Interviewer: How does a binder grip a patch of strands where nonpolar valines and prolines lie among charged side chains? That is the problem posed by this bacterial gamma-glutamylcyclotransferase.

The target is: MTSNLLFVNGTLMRGLALHANLDGAEFIEEARTAPAYRIHSIGDVHPGMYRAPEGGISVPGEIYRVPDDVWSRVEAGEPPGLYRGPVSLDDGRVVPGILYPQELAQGHPDISATSARER

The starting minibinder is: LDIFLVPKSPEALEPVEDDEIFMKLMKVIEKAAEKGKDHEEIVVVEGIRFKLKFEIVERNGRKHYRVTVERL

Predicted complex (target, then binder):
């Protein structure tokens, strides 16, 4: 129902089976995170986005309404390390999004500058 | 109705950055939203107290809940 909104960063949408896992979700709007996030390429397989209040950037993405069954499929299909948590948007709203621990992103290429320039 | 959270202060959602606690809070908010009207409610999630203010507003021609979240 209404609590099932999900922010998905644009890199995640482009590269992964997770995009197929959103089949059945309704696109709501394009959005950007607050300028408080960093995003890495994890093993060249999927993105890893985490909150970084200092030195963060605004990550572009999309908000979807995700029915409960789609929500379960997205969760089951997530690679290890990805999790759902609060994502602050650039207009002050907070919605659930897909995050990745900073500690696990360490040592993987930081793609934040490229991501910030998209869209 | 779709639910968008608005923290009353930067600290209001700090204790729920863990996905388990945050998702529990979202379930409690969804349940409270079943009232279908503007209202305020105090909830407790994992021992953390929140004051929630539910307001039905329009965005892009669609109604949704704006839920202001205050950590007590």
């Amino acid at each position: 129902m209404t609590s099932n909104l999900l922010f998905v960063n644009g890199t995640l949408m482009r590269g992964l089976a997770l995009h197929a896992n959103l089949d059945g979700a309704e696109f709501i709007e394009e959005a950007r995170t607050a300028p408080a996030y960093r995003i890495h390429s994890i093993g060249d397989v999927h993105p890893g986005m985490y909150r970084a209040p200092e030195g963060g950037i605004s990550v572009p993405g999309e908000i979807y309404r995700v029915p409960d069954d789609v929500w379960s499929r997205v969760e089951a299909g997530e690679p290890p390390g990805l999790y759902r948590g609060p994502v602050s948007l650039d207009d002050g709203r907070v919605v659930p999004g897909i995050l990745y621990p900073q500690e696990l992103a360490q040592g993987h290429p930081d793609i934040s500058a490229t991501s910030a320039r998209e869209r | 109705l779709d639910i968008f959270l608005v923290p009353k202060s930067p600290e209001a959602l700090e204790p729920v950055e863990d996905d388990e606690i945050f998702m529990k809070l979202m379930k409690v908010i969804e349940k409270a939203a079943e009232k279908g009207k503007d209202h305020e409610e105090i909830v407790v999630v994992e021992g953390i107290r929140f004051k929630l203010k539910f307001e039905i507003v329009e965005r892009n021609g669609r109604k949704h809940y704006r839920v202001t979240v205050e950590r007590l």

Designer: It has to cover the greasy surface while accommodating the charges. All structures and binding outcomes here are computed, not measured.

Interviewer: Does p.Asp2Pro/p.Phe4Tyr improve on the starting binder?

Designer: Yes, predicted binding improves, and both edits carry forward. Loop residue Pro2 still touches target Leu5 but gives up aspartate's salt bridge to Arg65. On the first strand, Tyr4 keeps target Arg93 while losing Leu5 and Val95. These losses don't explain the gain.

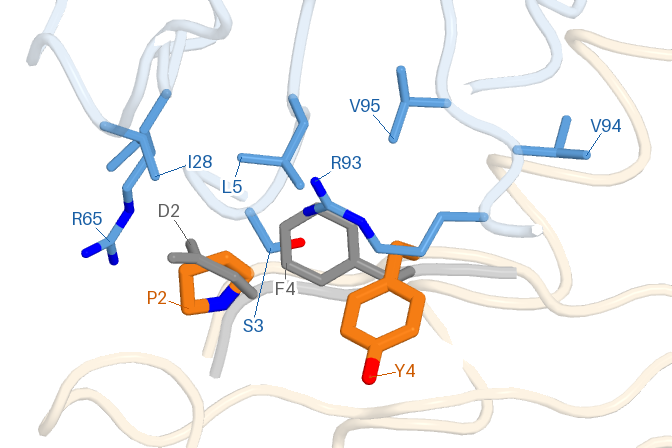
The p.Asp2Pro/p.Phe4Tyr edits near target Leu5, Arg65 and Arg93, with old side chains gray, new ones orange and target residues blue. Throughout, dashed lines are the polar contacts of just the one model drawn; the text counts only contacts that most of the models share.

Interviewer: How does p.Asp19Tyr/p.Phe22Tyr/p.Asn60Arg compare with the running best?

Designer: It is predicted to fall far short. In the second helix, position 19 shifts from target Tyr83 to Arg84, and Tyr22 keeps target Pro86 and Pro96 but loses Gly85. Its hydroxyl may suit that nonpolar patch poorly. A new salt bridge from loop residue Arg60 to target Glu29 does not compensate.

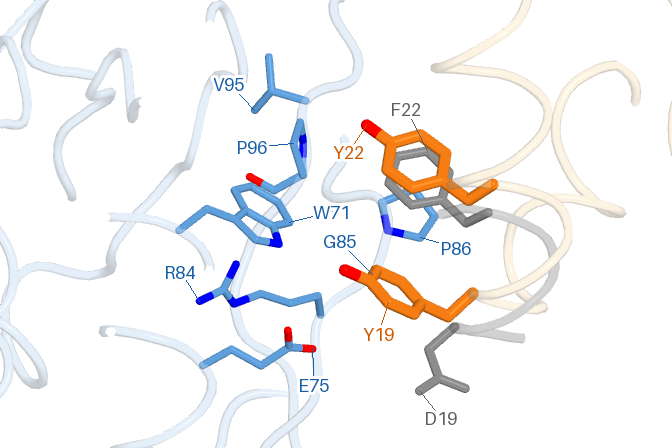
The p.Asp19Tyr/p.Phe22Tyr edits beside target Arg84, Gly85, Pro86 and Pro96.

Interviewer: After p.Ile3Met/p.Glu34Leu/p.Arg59Lys, how well does it bind?

Designer: Far less well, by prediction, with no reliable placement. Beforehand, Ile3 touches target Ser3, Glu34 has no stable partner, and third-strand Arg59 bridges target Glu29 and Asp91. Lysine keeps the charge but may not span both acids, though the edits aren't separated.

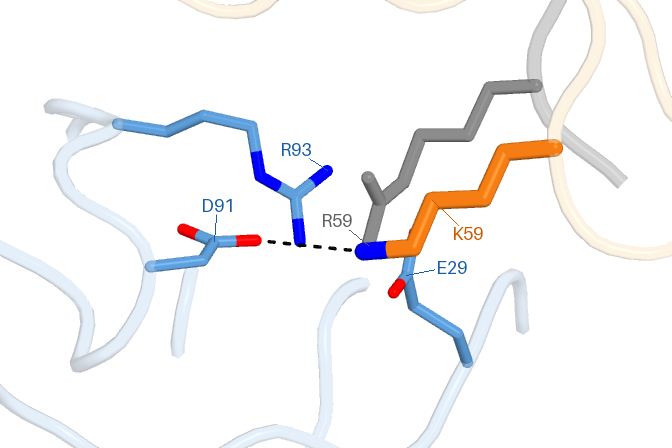
The p.Arg59Lys edit with target Glu29, Asp91 and Arg93.

Interviewer: Does p.Tyr4Leu/p.Leu5Met/p.Phe22Tyr improve binding?

Designer: No, predicted binding drops sharply, and the binder's position becomes uncertain. The edits alter Tyr4, which rests on target Arg93, and binder Leu5, whose backbone hydrogen-bonds to that of target Val94. Tyr22 appears in another poor variant, which makes it suspect without proving the case.

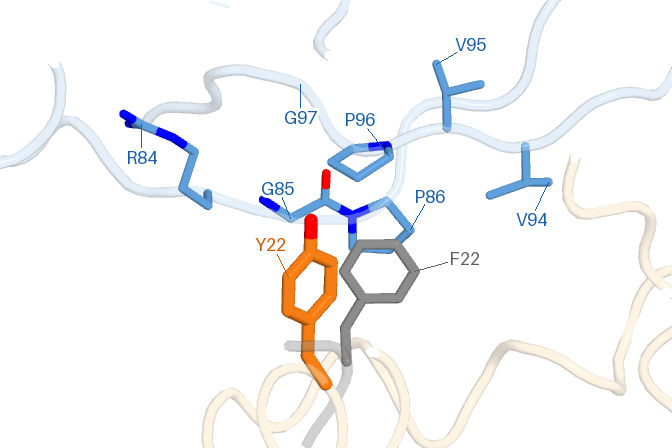
The p.Phe22Tyr edit laid onto the earlier pose, near target Gly85, Pro86 and Pro96.

Interviewer: How does p.Pro15Ala/p.Met23Arg/p.Val44Glu affect the binder?

Designer: It is predicted to outperform the running best, so all three edits stay. None of the new residues holds a stable target contact, and helical position 23 loses methionine's packing against target Trp71 and Arg84. The benefit may be indirect, through a resettled first helix: Val16 replaces Leu13 against target Val94, while Glu17 gains packing on target Arg51 and a hydrogen bond to Ser88.

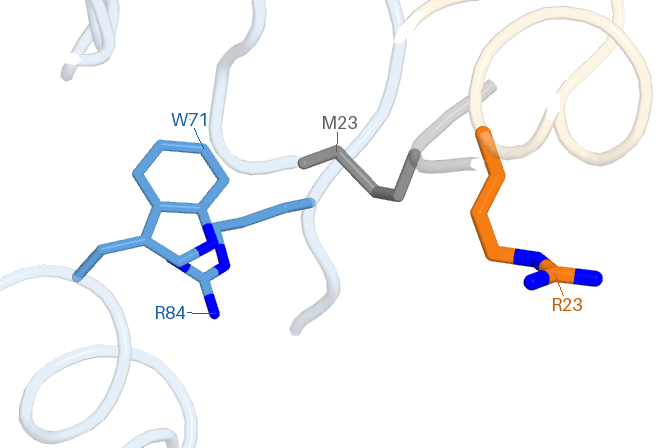
The p.Met23Arg edit with target Trp71 and Arg84.

Interviewer: How well does it bind after p.Leu5Val/p.Ala33Val?

Designer: Less well than before, the prediction says. Val5 preserves the backbone bond to target Val94 and packs against it, while helical Val33 stays off the interface. Binder Pro2 and Arg62 lose packing on target Arg65 and Glu26, respectively, but other contacts form, leaving the cause unclear.

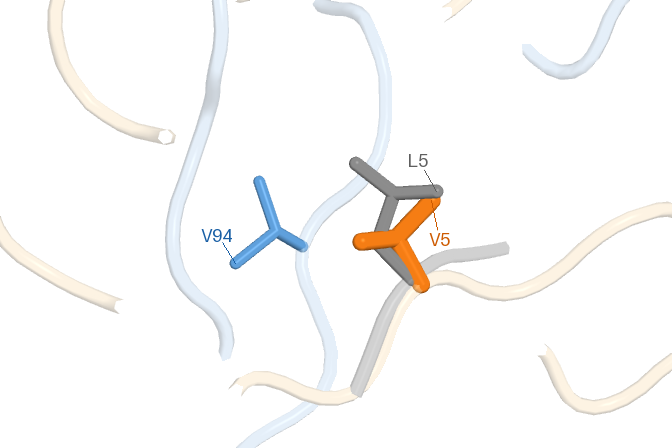
The p.Leu5Val edit beside target Val94.

Interviewer: Is binding improved by p.Asp18Gln/p.Glu30Leu?

Designer: No, it is predicted to be on a par, so neither edit is kept. Loop position 18 loses a glancing contact with target Pro86, and helical Leu30 only grazes target Thr2 and Asn4. Both original acids seem peripheral.

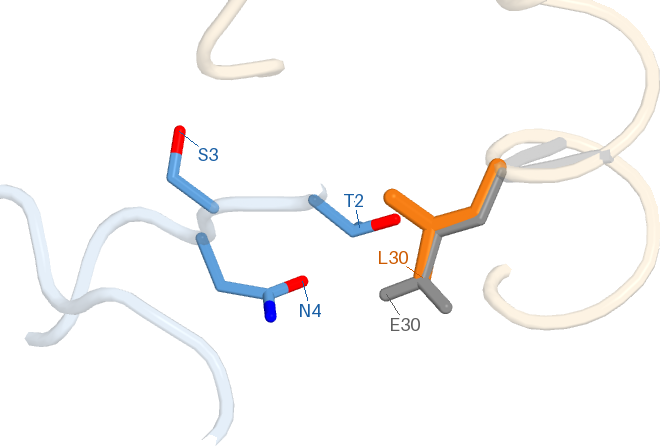
The p.Glu30Leu edit near target Thr2, Ser3 and Asn4.

Interviewer: How does p.Leu1Gln/p.Phe22Glu/p.Arg62Ala compare?

Designer: It falls far below the running best in prediction, without a trustworthy pose. Leu1 only brushes the target, but Phe22 covers target Gly85, Pro86 and Pro96, where burying a carboxylate should be costly. Alanine also removes the fourth-strand side chain that pairs with target Glu26.

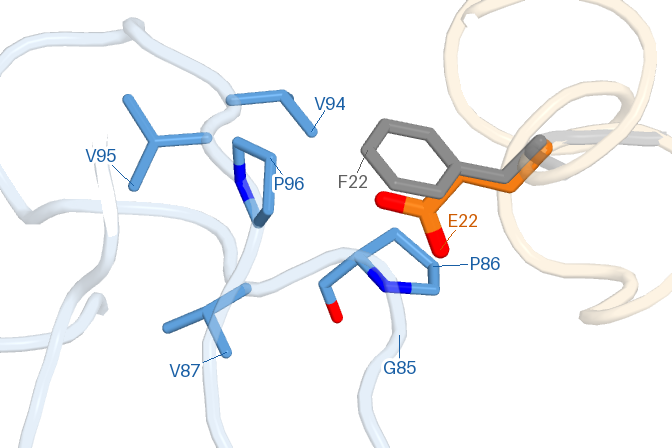
The p.Phe22Glu edit laid onto the earlier pose, by target Gly85, Pro86 and Pro96.

Interviewer: And binding after p.Leu13Thr/p.Phe22Leu/p.Arg59Asp?

Designer: It is expected to be much weaker, and no dependable complex emerges. Leu13 is by now marginal to the interface. Leu22 remains nonpolar but lacks a flat ring to lay against the prolines, and Asp59 would bring negative charge toward target Glu29 and Asp91. Either could hurt.

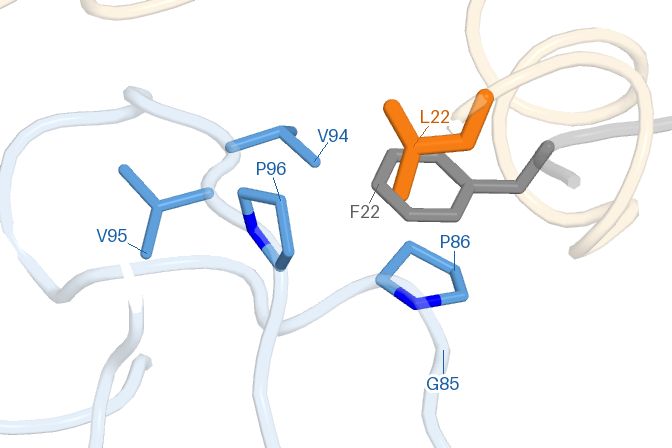
The p.Phe22Leu edit with target Gly85, Pro86 and Pro96.

Interviewer: Does p.Glu46Asn/p.Lys51Arg bind better than the running best?

Designer: No, modelled binding is comparable. These loop and third-strand positions have no lasting target partner before or after. Binder Arg62 loses its packing on target Glu26 at no evident cost.

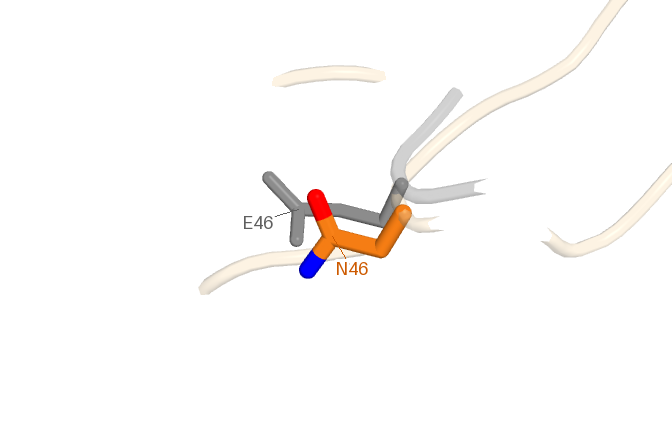
The p.Glu46Asn edit, with no target residue close enough to draw.

Interviewer: What is the effect of p.Pro2Asp/p.Leu5Val/p.Glu17Gln?

Designer: It is predicted to underperform. Asp2 restores the salt bridge to target Arg65, and Val5 keeps the backbone pairing. Gln17 still engages target Arg51 but loses the hydrogen bond to Ser88. That may matter, although Val5 also occurs in an earlier declining variant.

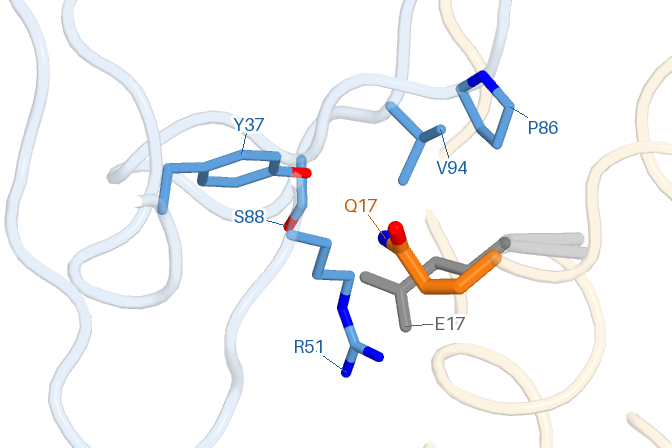
The p.Glu17Gln edit beside target Arg51 and Ser88.

Interviewer: After p.Leu1Gln/p.Glu17Asp/p.Asp18Phe, how well does it bind?

Designer: Much less well, as modelled. The shorter Asp17 forms a salt bridge with target Arg51 but no longer bonds to Ser88, while Gln1 and Phe18 find no stable partners. Binder Val16 also leaves target Val94, and Asp19 loses its hydrogen bond to target Tyr83. Keeping the charge at 17 apparently doesn't secure this region.

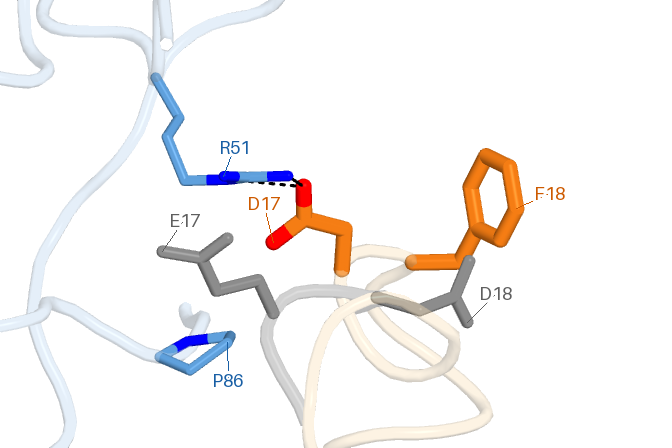
The p.Glu17Asp/p.Asp18Phe edits near target Arg51 and Pro86, with the old binder laid onto the new pose.

Interviewer: Does p.Glu46Asn/p.Arg66Lys improve binding?

Designer: No, the prediction is about level. Neither the binder's loop position 46 nor its fourth-strand position 66 engages the target consistently, with either side chain.

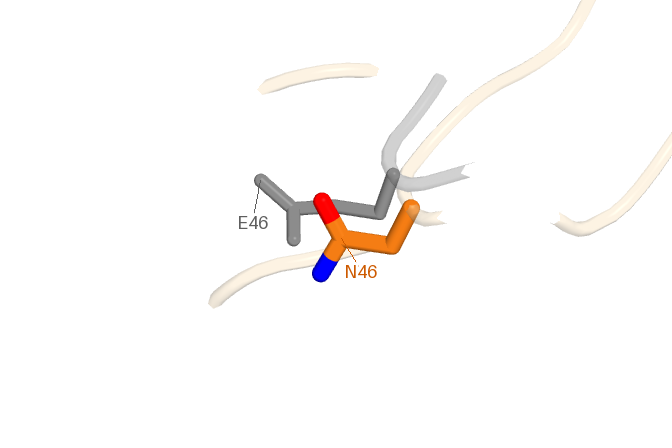
The p.Glu46Asn edit, without any target residue in drawing range.

Interviewer: How does p.Pro2Ser/p.Arg62Lys compare with the running best?

Designer: It is predicted to match it, and so doesn't replace it. Ser2 touches target Leu5 and hydrogen-bonds to Arg65. Lys62 retains the salt bridge to target Glu26 and the packing on Ile28, though it lies near the like-charged Arg65. Lysine seems adequate for this pairing.

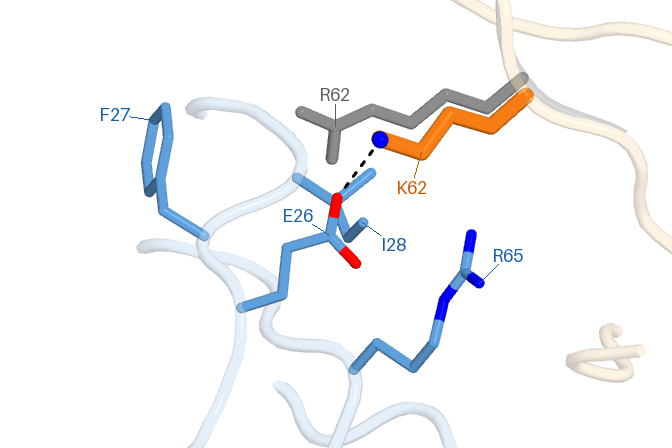
The p.Arg62Lys edit with target Glu26, Ile28 and Arg65.

Interviewer: How well does the p.Leu1Trp/p.Pro7Leu variant bind?

Designer: Far worse, by prediction, and it cannot be placed with confidence. Pro7 sits against target Val94, and its ring may brace the binder's first strand. Tryptophan adds bulk at a terminus that only skims the target. Their effects can't be disentangled.

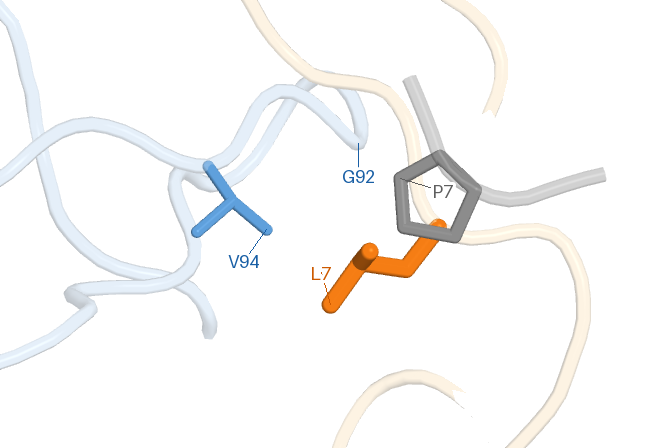
The p.Pro7Leu edit near target Gly92 and Val94.

Interviewer: Is p.Lys51Arg/p.Lys63Pro/p.Arg66Lys an improvement?

Designer: No, computed binding stays about the same. These third- and fourth-strand positions make no persistent target contact in either version. Even proline, often disruptive in a strand, appears tolerated at 63.

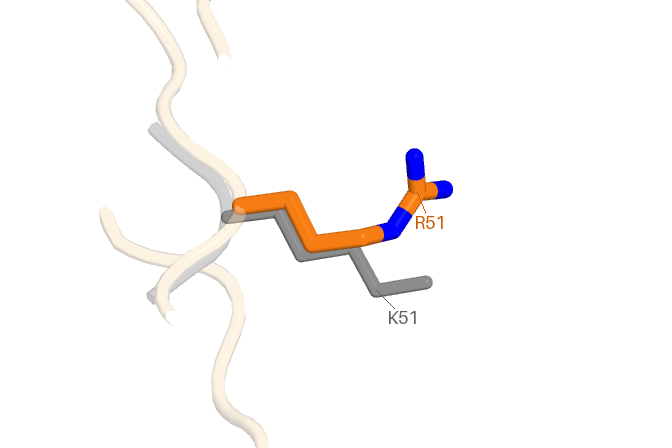
The binder's p.Lys51Arg edit, with no target residue near enough to show.

Interviewer: What does p.Asp19Glu/p.Arg59Gln do?

Designer: It is predicted to trail the running best. Glu19 keeps the hydrogen bond to target Tyr83 and adds packing on Pro86. Neutral Gln59 loses the salt bridges to target Glu29 and Asp91 and the packing on Arg93, which seems the likelier cause.

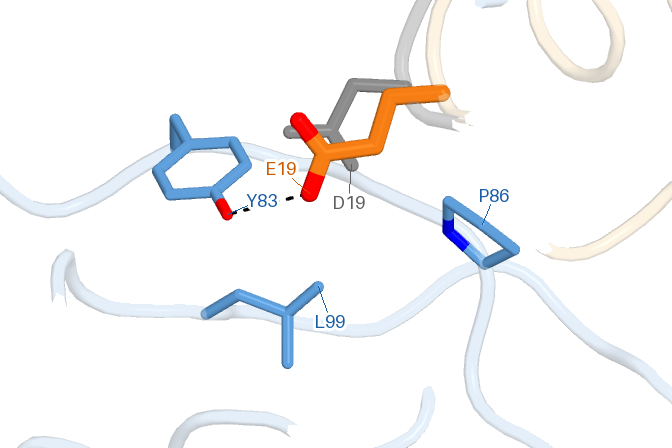
The p.Asp19Glu edit beside target Tyr83, Pro86 and Leu99.

Interviewer: And after p.Val6His/p.Asp19Ile/p.Arg59Asn?

Designer: Binding is expected to weaken. First-strand His6 gains contact with target Arg93, but Ile19 can only pack against target Tyr83, without the hydrogen bond, and Asn59 loses hold of the target's acids. Extra packing apparently cannot replace those polar links.

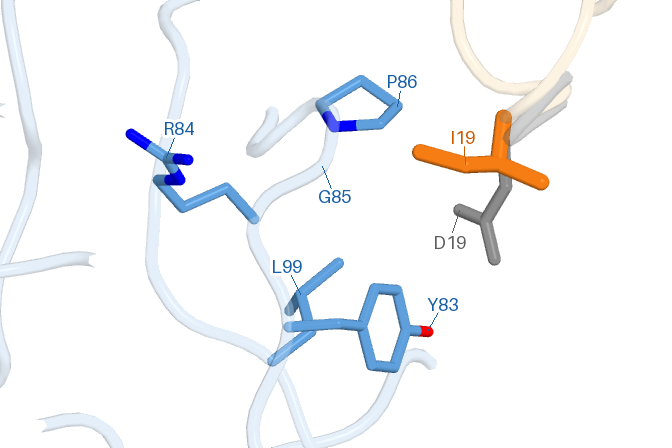
The p.Asp19Ile edit with target Tyr83, Arg84 and Pro86.

Interviewer: Does p.Tyr4Leu/p.Asp19Val/p.Phe22Met improve binding?

Designer: No, predicted binding falls steeply, leaving no credible pose. The binder gives up Tyr4's ring against target Leu5 and Arg93, Asp19's hydrogen-bonding group, and Phe22's ring against the target prolines. Aliphatic replacements may fit poorly, but none is isolated.

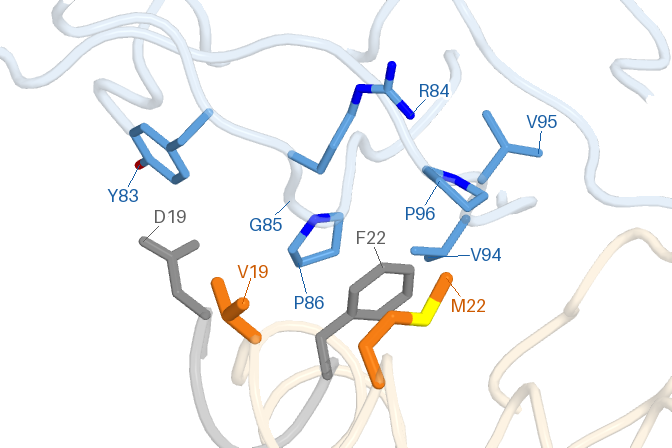
The p.Asp19Val/p.Phe22Met edits near target Tyr83, Pro86 and Pro96.

Interviewer: Which design is best overall?

Designer: The one carrying p.Asp2Pro/p.Phe4Tyr/p.Pro15Ala/p.Met23Arg/p.Val44Glu. It is predicted to bind far better than the start, with a confidently modelled interface.

Its sequence is: LPIYLVPKSPEALEAVEDDEIFRKLMKVIEKAAEKGKDHEEIVEVEGIRFKLKFEIVERNGRKHYRVTVERL

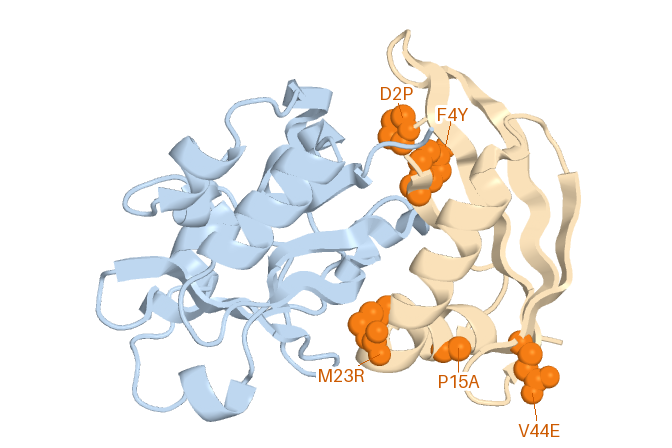
The final complex, with the target pale blue, the binder pale orange and side chains that differ from the start as orange spheres.

Interviewer: What does this target want from a binder?

Designer: The predictions favor backbone pairing between binder Leu5 and target Val94, with nonpolar Pro7 and Val16 against that valine and aromatic Tyr4 against target Leu5 and Arg93. They favor phenylalanine at 22 over the target prolines: every variant replacing it fares far worse, though always with other edits.

Around that core, they favor Glu17 reaching target Arg51 and Ser88, an acid at 19 for target Tyr83, Arg59 for target Glu29 and Asp91, and arginine or lysine at 62 for target Glu26. Position 2 accepts proline or serine. They argue against valine at 5, shortening or neutralizing Glu17, and replacing Phe22 or Arg59, even with close chemical relatives.